# Substitutions in an antibody Fv against an EthD domain-containing protein

The target is an EthD domain-containing protein from Herpotrichiellaceae, possibly just one domain of it: MSAGRQPYIRISIFIKRKPGTSSEEFHTHWSGVHADVVRSLPGYLHLCKRYTQFHALPEYQDQEKVMGLPVLPFDGIVEIWIESVDKYVRHVSQEDIVKALAADEQQFMTREDAFIMVGYETLEIGEPVPGFA

The starting binder is an antibody Fv, with heavy-chain and light-chain variable domains: VH: EVKLVESGGDLVKPGGSLKLSCAASGFTFSKHIMSWVRQTPDKRLEWVATIIYSGSESYYPDSVKGRFTISRDNAKNTLYLQIDSLKSEDTAIYFCARGGKDGGYDYWGQGTSVTVSS VL: DIVMTQSPATLSVTPGDRVSLSCRASQTVEKDLHWYQQKSHESPRLLIKFASTLESGIPSRFSGSGSGSDFTLSINSVEPEDVGVYYCQNNFYFPLTFGGGTKLEIK

A model of the two together, with the target as the first chain:
């Protein structure tokens, strides 16, 4: 029996590495320096209930298809769990926050090429995320 | 044991400069954001600088922006604060504070005293 | 800038009293509000994170409540060692701002 709909709204942001940046440079900067920037920003630890990075494996991203399906042309997915889209967007749209994120994003990704999906999860197999209630 | 030890505080004249240091031990320094927080003679606390893990980004309130520069040397486990164009309002005890992984400043040094006086 | 206003400025109590210290933010800070204790001749010490989460090693007589703009630190039975100044801190917006403090003293 599934555990059903999980708490929080999930935002998925599909990102591409900056032209001229190697895959290794992108993934290292993103999980290192950029993750540090996110954790240092006011309000993030409160608003962001879970933050994960999906790192696309280069050997699969270089293929046209995997399992008979076209490969999405993205290098990673930012996954963020939040209580309210309006509160989150309002917070991250503040000038100082926008400036801090943009300053680092310009080092490793092309923001203009990003795509977003907003939804919820249902747990069908496995255990709930610890601490989600 | 987490330990933060500040040094470099002194008596200086207005317009002068100082460099404060904070020696860190007992934890993985490079995995924590670090801040400077000062306490003025009236006992008020004021945040003055924050630097991220790598040292590549730093943040300041308007009151010190352009005059204060926070930096870190992760190989030496040392945090710094360069204080230029000192004003009498900068008279304070300067604390090195560690950013906890779960928020808040979970460890503070004992502070170093800066006095700006003609 | 978010102004953090603490009241009262000084609170004189008898050991065993239940006390409440107030912190008010000029704008909502949600629950991104921390409390610190500073004893005489010491550095500040983190007591409570995110308005209500007790820091490891802090006695259970301390508790925090509130969200938005109104916050309370409570001590359900004051001990002599609780003498000191208590500060709240906005951690939701730059600049990160502290309240002016509440001095707790024993009669």
């Amino acid at each position: 029996m599934s555990a059903g709909r999980q708490p929080y709204i999930r935002i998925s942001i599909f990102i591409k590495r900056k032209p001229g940046t190697s895959s290794e440079e992108f993934h290292t900067h993103w999980s290192g320096v950029h993750a540090d920037v996110v954790r240092s920003l006011p309000g993030y630890l409160h608003l962001c209930k879970r933050y994960t990075q999906f790192h696309a494996l280069p050997e699969y991203q270089d293929q046209e298809k995997v399992m008979g399906l076209p490969v999405l042309p993205f290098d990673g997915i930012v996954e963020i769990w939040i209580e309210s889209v309006d509160k989150y967007v309002r917070h991250v749209s503040q000038e100082d926050i926008v400036k801090a994120l943009a300053a680092d994003e310009q080092q490793f990704m092309t923001r203009e090429d990003a795509f977003i999906m907003v939804g919820y999860e249902t747990l069908e197999i496995g255990e709930p995320v610890p601490g989600f209630a | 044991e987490v330990k933060l030890v500040e040094s470099g505080g002194d008596l200086v004249k207005p317009g002068g400069s100082l460099k404060l240091s904070c020696a860190a031990s007992g934890f993985t320094f490079s995995k924590h954001i670090m801040s400077w927080v000062r306490q003025t003679p009236d006992k008020r606390l004021e945040w003055v600088a924050t630097i991220i893990y790598s040292g590549s980004e730093s943040y300041y309130p308007d009151s010190v922006k352009g005059r204060f520069t926070i930096s870190r040397d992760n190989a030496k486990n040392t945090l710094y604060l360069q204080i230029d164009s000192l004003k009498s309002e900068d008279t304070a005890i300067y604390f090195c504070a560690r950013g906890g992984k779960d928020g808040g400043y979970d460890y503070w040094g004992q502070g170093t005293s800066v006095t700006v006086s003609s | 800038d978010i102004v953090m206003t603490q009241s009262p400025a000084t609170l004189s109590v008898t050991p065993g009293d239940r006390v409440s210290l107030s912190c008010r933010a000029s704008q909502t800070v949600e629950k991104d509000l921390h409390w610190y204790q500073q004893k005489s001749h010491e550095s500040p010490r983190l007591l409570i994170k995110f308005a209500s989460t007790l820091e490891s090693g802090i006695p259970s007589r301390f508790s925090g409540s509130g969200s938005g703009s109104d916050f309370t630190l409570s001590i359900n039975s004051v001990e002599p060692e609780d003498v000191g100044v208590y500060y709240c801190q906005n951690n939701f917006y730059f600049p990160l701002t502290f309240g002016g403090g509440t001095k707790l003293e024993i009669k």

The site is mostly helical. One target stretch runs from Gly32 to Leu47, with a loop at Leu41, Pro42 and Gly43, and another runs from Lys87 to Gln107. Initially, heavy-chain CDR-H1 and CDR-H2 meet target Asp36, Ser40 and Ala100, while the light-chain CDRs cover the loop and nearby residues such as His46 and His91.

Every structure and every effect on binding here is computed, not measured. Antibody residues are numbered sequentially along each chain. Each step is compared with the parent sequence, meaning the best design up to that point.

## Step 1: light-chain p.Phe94Lys

The p.Phe94Lys substitution in CDR-L3 is predicted to weaken binding greatly. Light-chain Phe94 rests against target Pro42, a common pairing of aromatic and proline rings. With lysine, the antibody cannot be placed reliably, so the new contacts are unknown. A flexible, charged side chain is probably a poor replacement for that flat surface.

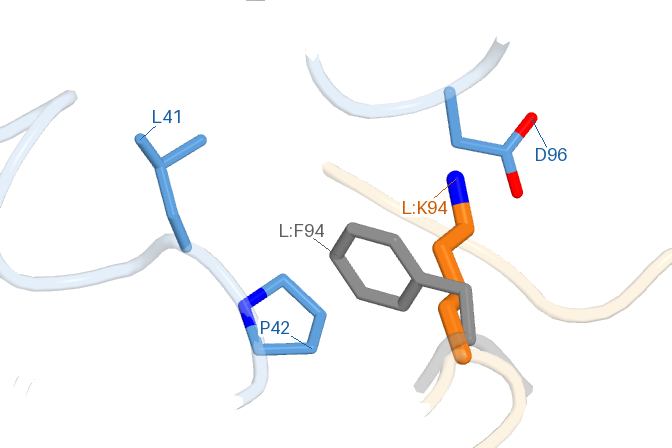
Light-chain p.Phe94Lys with target Leu41, Pro42 and Asp96; close-ups show the old side chain in gray, the new one in orange and target residues in blue. In every panel, a dashed line is a polar contact in that particular model; the text goes by what most predictions agree on, which may be fewer bonds.

## Step 2: heavy-chain p.Ser54Trp

With p.Ser54Trp in CDR-H2, the antibody is predicted to bind far more weakly. Heavy-chain Ser54 only grazes target Val33 and Asp36, and the variant has no dependable binding orientation. Tryptophan may be too bulky for this edge of the interface.

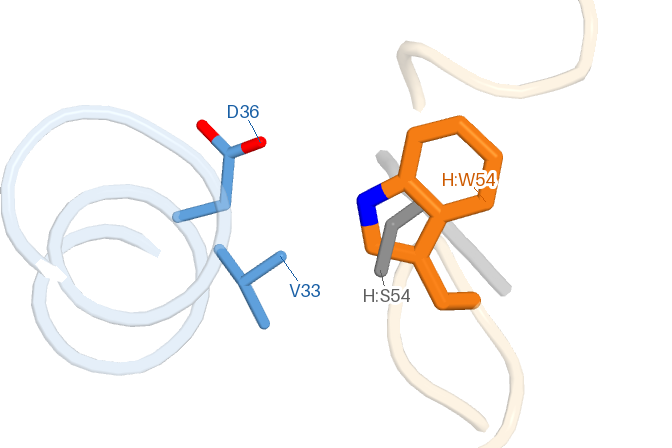
Heavy-chain p.Ser54Trp with target Val33 and Asp36.

## Step 3: light-chain p.Glu30Trp

The CDR-L1 variant p.Glu30Trp is predicted to bind much worse. Light-chain Glu30 lies against target His46 and Lys87, forming a salt bridge with the lysine. Tryptophan cannot supply that charge, which may be why no convincing complex emerges.

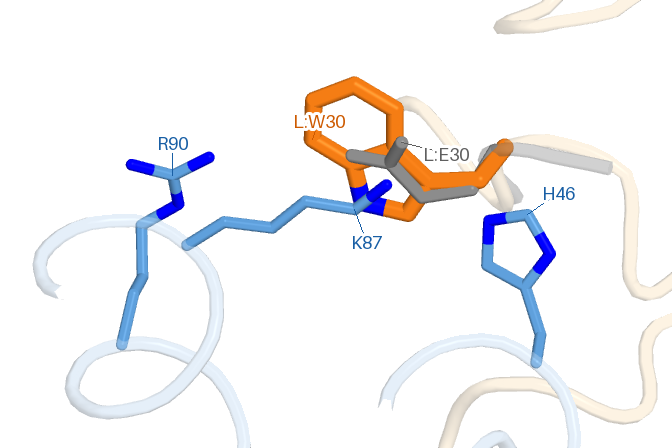
Light-chain p.Glu30Trp with target His46, Lys87 and Arg90.

## Step 4: heavy-chain p.Ile33Arg

In CDR-H1, p.Ile33Arg is predicted to strengthen binding. Isoleucine and arginine both contact target Ser40, so the local contact does not explain the gain. The differences lie elsewhere: heavy-chain Glu57 now reaches target Val37, and heavy-chain Tyr59 and light-chain Phe94 both meet target Leu41. The longer, more polar side chain may let the antibody settle more closely. Arg33 joins the parent sequence.

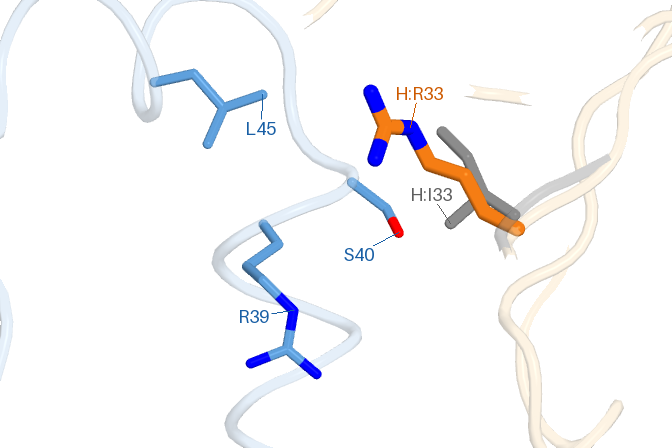
Heavy-chain p.Ile33Arg with target Arg39, Ser40 and Leu45.

## Step 5: heavy-chain p.Ser54Asn/p.Glu57Tyr

The CDR-H2 pair p.Ser54Asn/p.Glu57Tyr is predicted to bind more tightly. Heavy-chain Glu57 touches target Val37 but holds its negative charge near target Asp104. Tyrosine removes that repulsion, spreads across target Val33, Val37, Ala103 and Asp104, and hydrogen-bonds to Asp104 and the Ala103 backbone. Heavy-chain Asn54 merely brushes target Val33.

A ring with a polar tip suits this mixed surface, making tyrosine the likelier contributor, but neither substitution is tested alone. Both are carried forward.

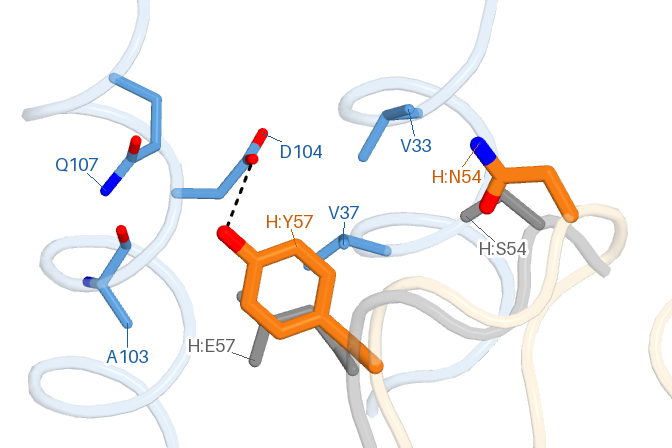
Heavy-chain p.Ser54Asn/p.Glu57Tyr with target Val33, Val37, Ala103, Asp104 and Gln107.

## Step 6: heavy-chain p.Tyr53Lys

Introducing p.Tyr53Lys into CDR-H2 is predicted to weaken binding sharply. Heavy-chain Tyr53 covers target Gly32, Val33 and Asp36, hydrogen-bonds to the Val33 backbone, and uses its own backbone to bond with Asp36. Lysine keeps only the Asp36 interactions and brings a positive charge near target Arg39. Light-chain Phe94 also loses target Leu41. In this parent sequence, nothing appears to make up for the missing ring.

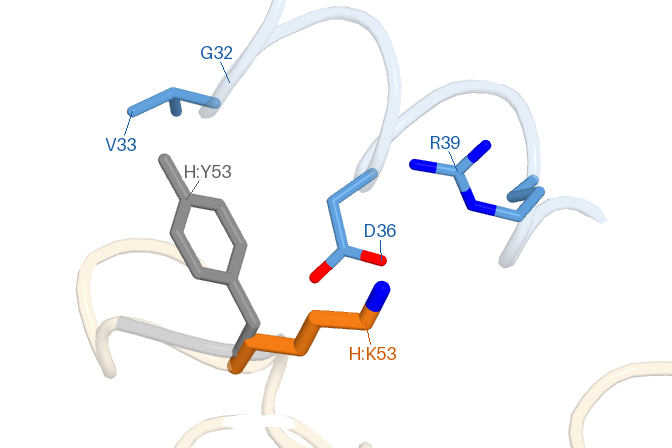
Heavy-chain p.Tyr53Lys with target Gly32, Val33, Asp36 and Arg39.

## Step 7: light-chain p.Phe94Leu

The p.Phe94Leu variant is predicted to bind far worse. Light-chain Leu94 keeps target Pro42 and touches Asp96, but gives up Leu41, and the antibody shifts on the target. Heavy-chain Arg33 and Tyr53 find new hydrogen bonds, while Tyr53 loses its packing against target Asp36 and heavy-chain Tyr57 loses target Val37 and its bond to Ala103. Hydrophobicity alone seems insufficient at position 94, since both nonaromatic replacements fare poorly.

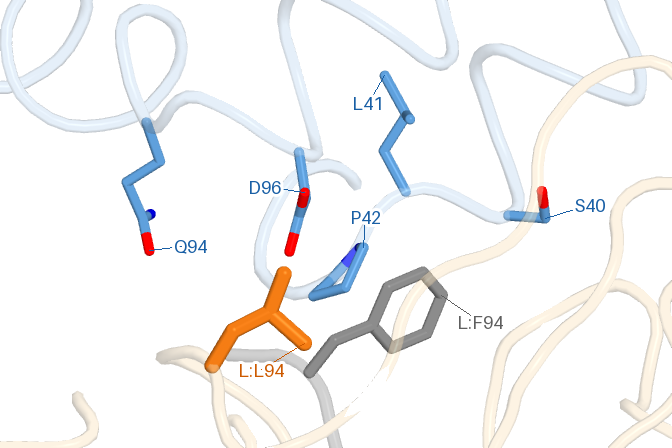
Light-chain p.Phe94Leu with target Ser40, Leu41, Pro42, Gln94 and Asp96.

## Step 8: light-chain p.Phe50Leu

In CDR-L2, p.Phe50Leu is predicted to weaken binding substantially. Light-chain Phe50 leans on target Leu45 and His46, whereas the leucine variant's placement is uncertain. A smaller, branched side chain probably cannot cover both residues as the ring does.

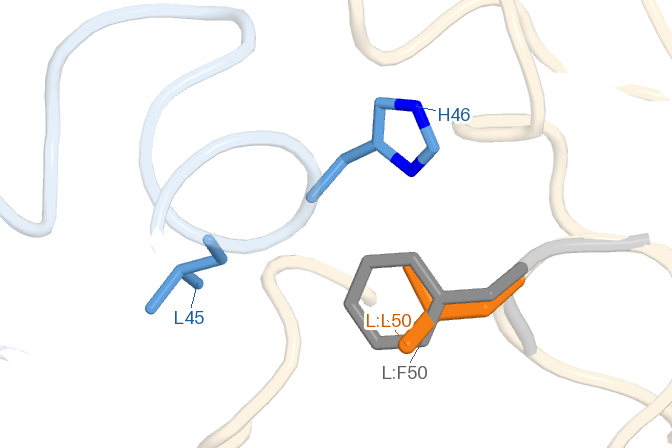
Light-chain p.Phe50Leu with target Leu45 and His46, the variant overlaid on the parent sequence's pose.

## Step 9: heavy-chain p.Ser56Pro

An antibody carrying p.Ser56Pro in CDR-H2 is predicted to bind more weakly. Both serine and proline only skim target Val33, and heavy-chain Asn54 even gains contact with target Gly32 and a backbone hydrogen bond to Asp36. The contacts do not explain the decline, though proline may constrain the loop unfavorably.

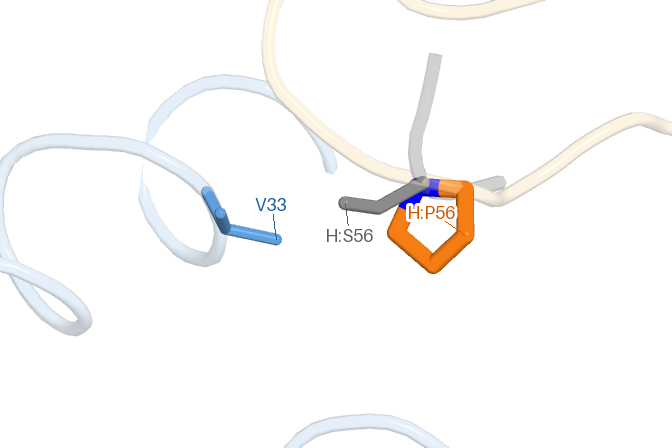
Heavy-chain p.Ser56Pro with target Val33.

## Step 10: heavy-chain p.Tyr57Phe/light-chain p.Tyr93Gln

Together, heavy-chain p.Tyr57Phe and light-chain p.Tyr93Gln are predicted to weaken binding. Phe57 still meets target Val37, Ala103 and Asp104, but loses Val33 and, lacking a hydroxyl, the hydrogen bonds. In CDR-L3, Gln93 retains tyrosine's contact with target Gln94.

Elsewhere, heavy-chain Arg33 gains a salt bridge to target Asp36 and heavy-chain Tyr59 a hydrogen bond to Ser40, while Tyr59 and light-chain Phe94 both leave target Leu41. The missing hydroxyl is a plausible cause, although the two substitutions cannot be separated.

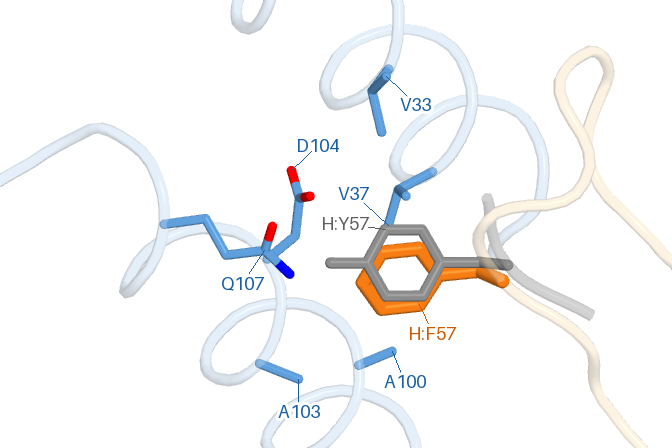
Heavy-chain p.Tyr57Phe with target Val33, Val37, Ala100, Ala103, Asp104 and Gln107.

## Step 11: heavy-chain p.Gly103Leu

With p.Gly103Leu in CDR-H3, the design is predicted to bind much more weakly. Heavy-chain Gly103 makes only glancing contact with target Leu45. Leucine might seem a natural partner, yet the variant yields no trustworthy complex. There may be no room for a side chain, or the loop may need glycine's flexibility.

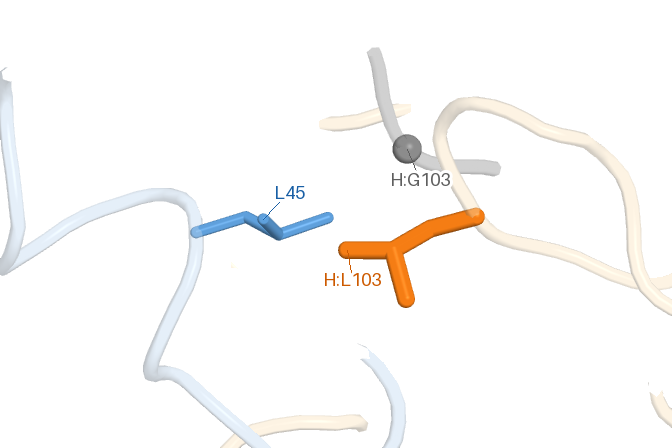
Heavy-chain p.Gly103Leu with target Leu45.

## Step 12: light-chain p.Glu30Arg/p.Leu96Thr

The combination p.Glu30Arg/p.Leu96Thr is predicted to bind considerably worse. In the parent sequence, light-chain Glu30 touches and hydrogen-bonds to target His46, while light-chain Leu96 in CDR-L3 sits at the fringe of target Pro42. The variant's position on the target is unresolved. Reversing the charge near target Lys87 could be costly, consistent with step 3, but the threonine may also contribute.

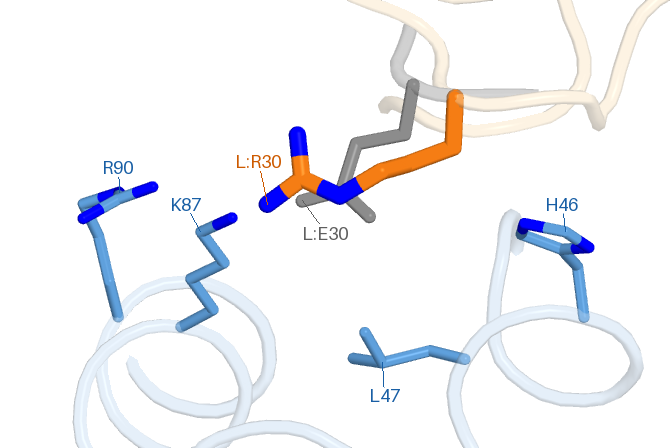
Light-chain p.Glu30Arg with target His46, Leu47, Lys87 and Arg90.

## Step 13: light-chain p.Asn91Ile

In CDR-L3, p.Asn91Ile is predicted to weaken binding severely. Light-chain Asn91 forms a backbone-to-backbone hydrogen bond with target Gly43. Isoleucine has the same backbone atoms, yet no reliable arrangement is found. The effect may be indirect, with the branched, nonpolar side chain disturbing the loop that presents this bond.

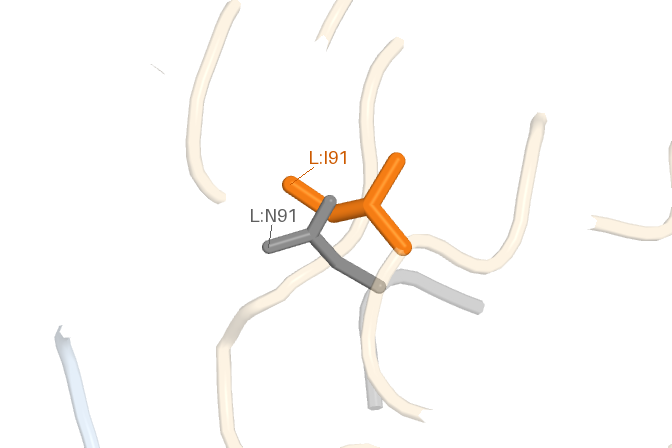
Light-chain p.Asn91Ile, with no target residue near enough to draw.

## Step 14: light-chain p.Phe94Trp

The p.Phe94Trp variant is predicted to bind more tightly. Light-chain Trp94 preserves phenylalanine's contacts with target Leu41 and Pro42 and extends to Asp96 and Ala100. Heavy-chain Arg33 now lies against target Asp36 and forms a salt bridge with it, and the backbone of light-chain Phe92 hydrogen-bonds to target His91. Heavy-chain Tyr59 loses target Leu41.

Alongside lysine and leucine, this suggests that position 94 favors a broad aromatic face able to span both stretches of the site. Trp94 enters the parent sequence.

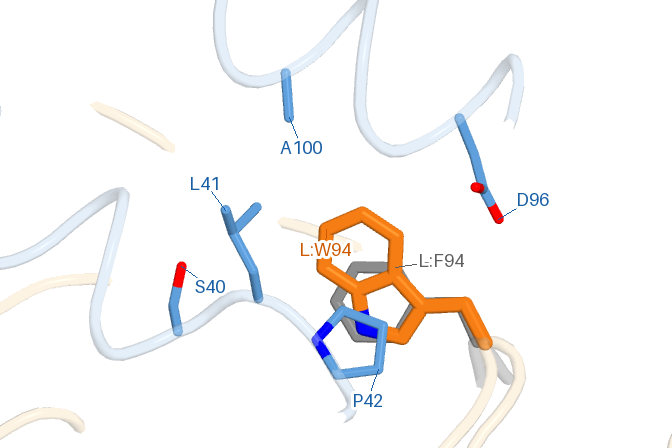
Light-chain p.Phe94Trp with target Ser40, Leu41, Pro42, Asp96 and Ala100.

## Step 15: heavy-chain p.Ile52Leu

In CDR-H2, p.Ile52Leu is predicted to weaken binding greatly. Heavy-chain Ile52 fits against target Asp36 and Val37, but leucine retains only Val37. Heavy-chain Arg33 loses its contact and salt bridge with Asp36, though it also escapes the like charge of target Arg39. New contacts, from heavy-chain Tyr53 to target Val37 and heavy-chain Tyr57 to target Asp96 and Lys99, apparently do not compensate. The two side chains are isomers, so the position of the branch seems to matter.

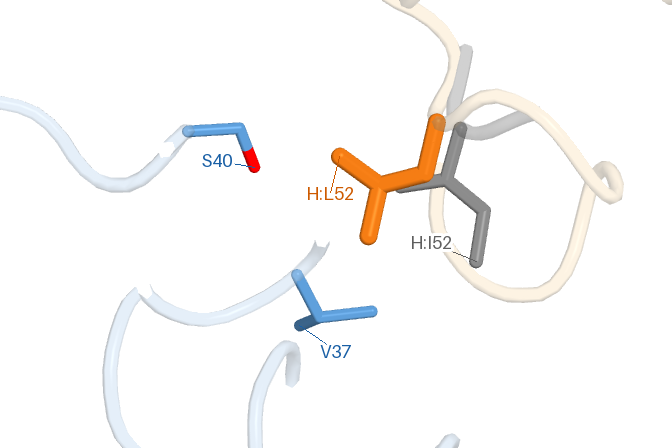
Heavy-chain p.Ile52Leu with target Val37 and Ser40, the parent antibody overlaid on the variant's pose.

## Step 16: heavy-chain p.Tyr53Lys

Made in the parent sequence that carries light-chain Trp94, p.Tyr53Lys is predicted to leave binding about the same. Lysine again gives up target Gly32 and Val33 and approaches Arg39, and heavy-chain Ile52 loses target Asp36 and Val37. This time, however, Lys53 forms a salt bridge with Asp36, and light-chain position 94 keeps target Leu41. Either difference might soften the loss seen in step 6. With no gain, Tyr53 stays.

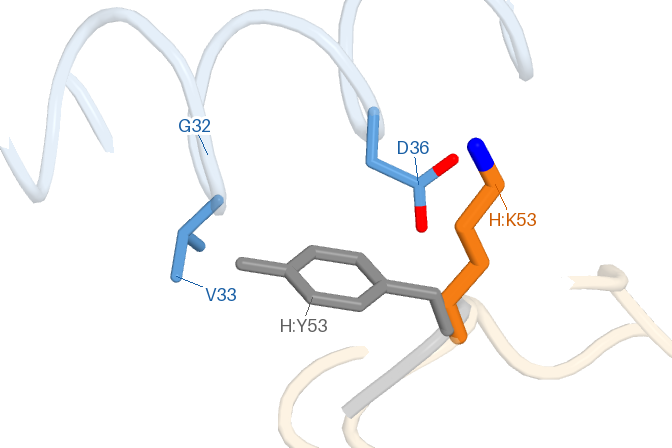
Heavy-chain p.Tyr53Lys with target Gly32, Val33 and Asp36.

## Step 17: heavy-chain p.Ile52Asn

The p.Ile52Asn variant is predicted to bind far more weakly. Where heavy-chain Ile52 sits snugly against target Asp36 and Val37, asparagine makes only faint contact with Val33 and Asp36. Heavy-chain Arg33 also loses its packing against Asp36. As with leucine, this suggests that isoleucine's shape both fits the helix and helps position Arg33.

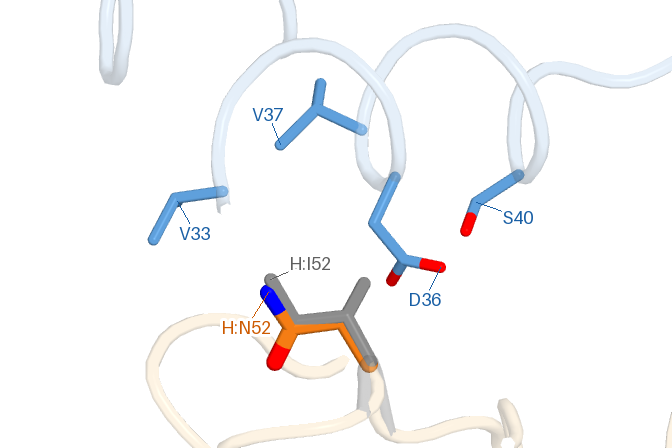
Heavy-chain p.Ile52Asn with target Val33, Asp36, Val37 and Ser40.

## The resulting design

The best design comes from step 14 and combines heavy-chain p.Ile33Arg/p.Ser54Asn/p.Glu57Tyr with light-chain p.Phe94Trp. It is predicted to bind far better than the starting antibody, and its interface is modelled with confidence.

Its sequence is: VH: EVKLVESGGDLVKPGGSLKLSCAASGFTFSKHRMSWVRQTPDKRLEWVATIIYNGSYSYYPDSVKGRFTISRDNAKNTLYLQIDSLKSEDTAIYFCARGGKDGGYDYWGQGTSVTVSS VL: DIVMTQSPATLSVTPGDRVSLSCRASQTVEKDLHWYQQKSHESPRLLIKFASTLESGIPSRFSGSGSGSDFTLSINSVEPEDVGVYYCQNNFYWPLTFGGGTKLEIK

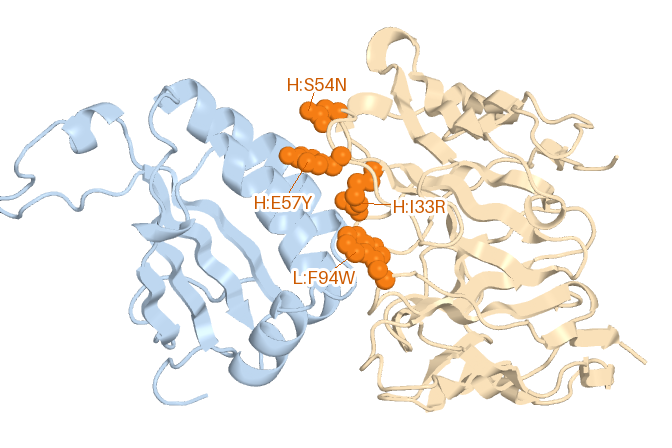
The whole final complex, with the target in pale blue, the antibody in pale orange and side chains that differ from the start as orange spheres.

## What this target wants from a binder

On the heavy-chain side, the predictions favor isoleucine at 52 against target Asp36 and Val37, and arginine at 33, which pairs with Asp36 despite nearby Arg39. Position 57 appears to suit a ring with a hydroxyl, covering target Val33 and Val37 while bonding to Ala103 and Asp104. Tyrosine is the safer choice at 53, since lysine matches it in only one background.

On the light-chain side, they favor tryptophan at 94 across target Leu41, Pro42, Asp96 and Ala100, phenylalanine at 50 against Leu45 and His46, and glutamate at 30 beside His46 and Lys87. Asn91 is worth preserving for the loop that bonds to target Gly43. Light-chain Asp32 also bonds to Gly43, and Phe92 and Tyr93 cover target His91, though none of these is varied alone.

The predictions argue against exchanging the rings at light-chain 50 and 94 for nonaromatic side chains, adding bulk at heavy-chain 54 or 103, and placing proline at heavy-chain 56. It also seems prudent to avoid negative charge beside target Asp104 and positive charge beside target Lys87, although both inferences rest on paired substitutions.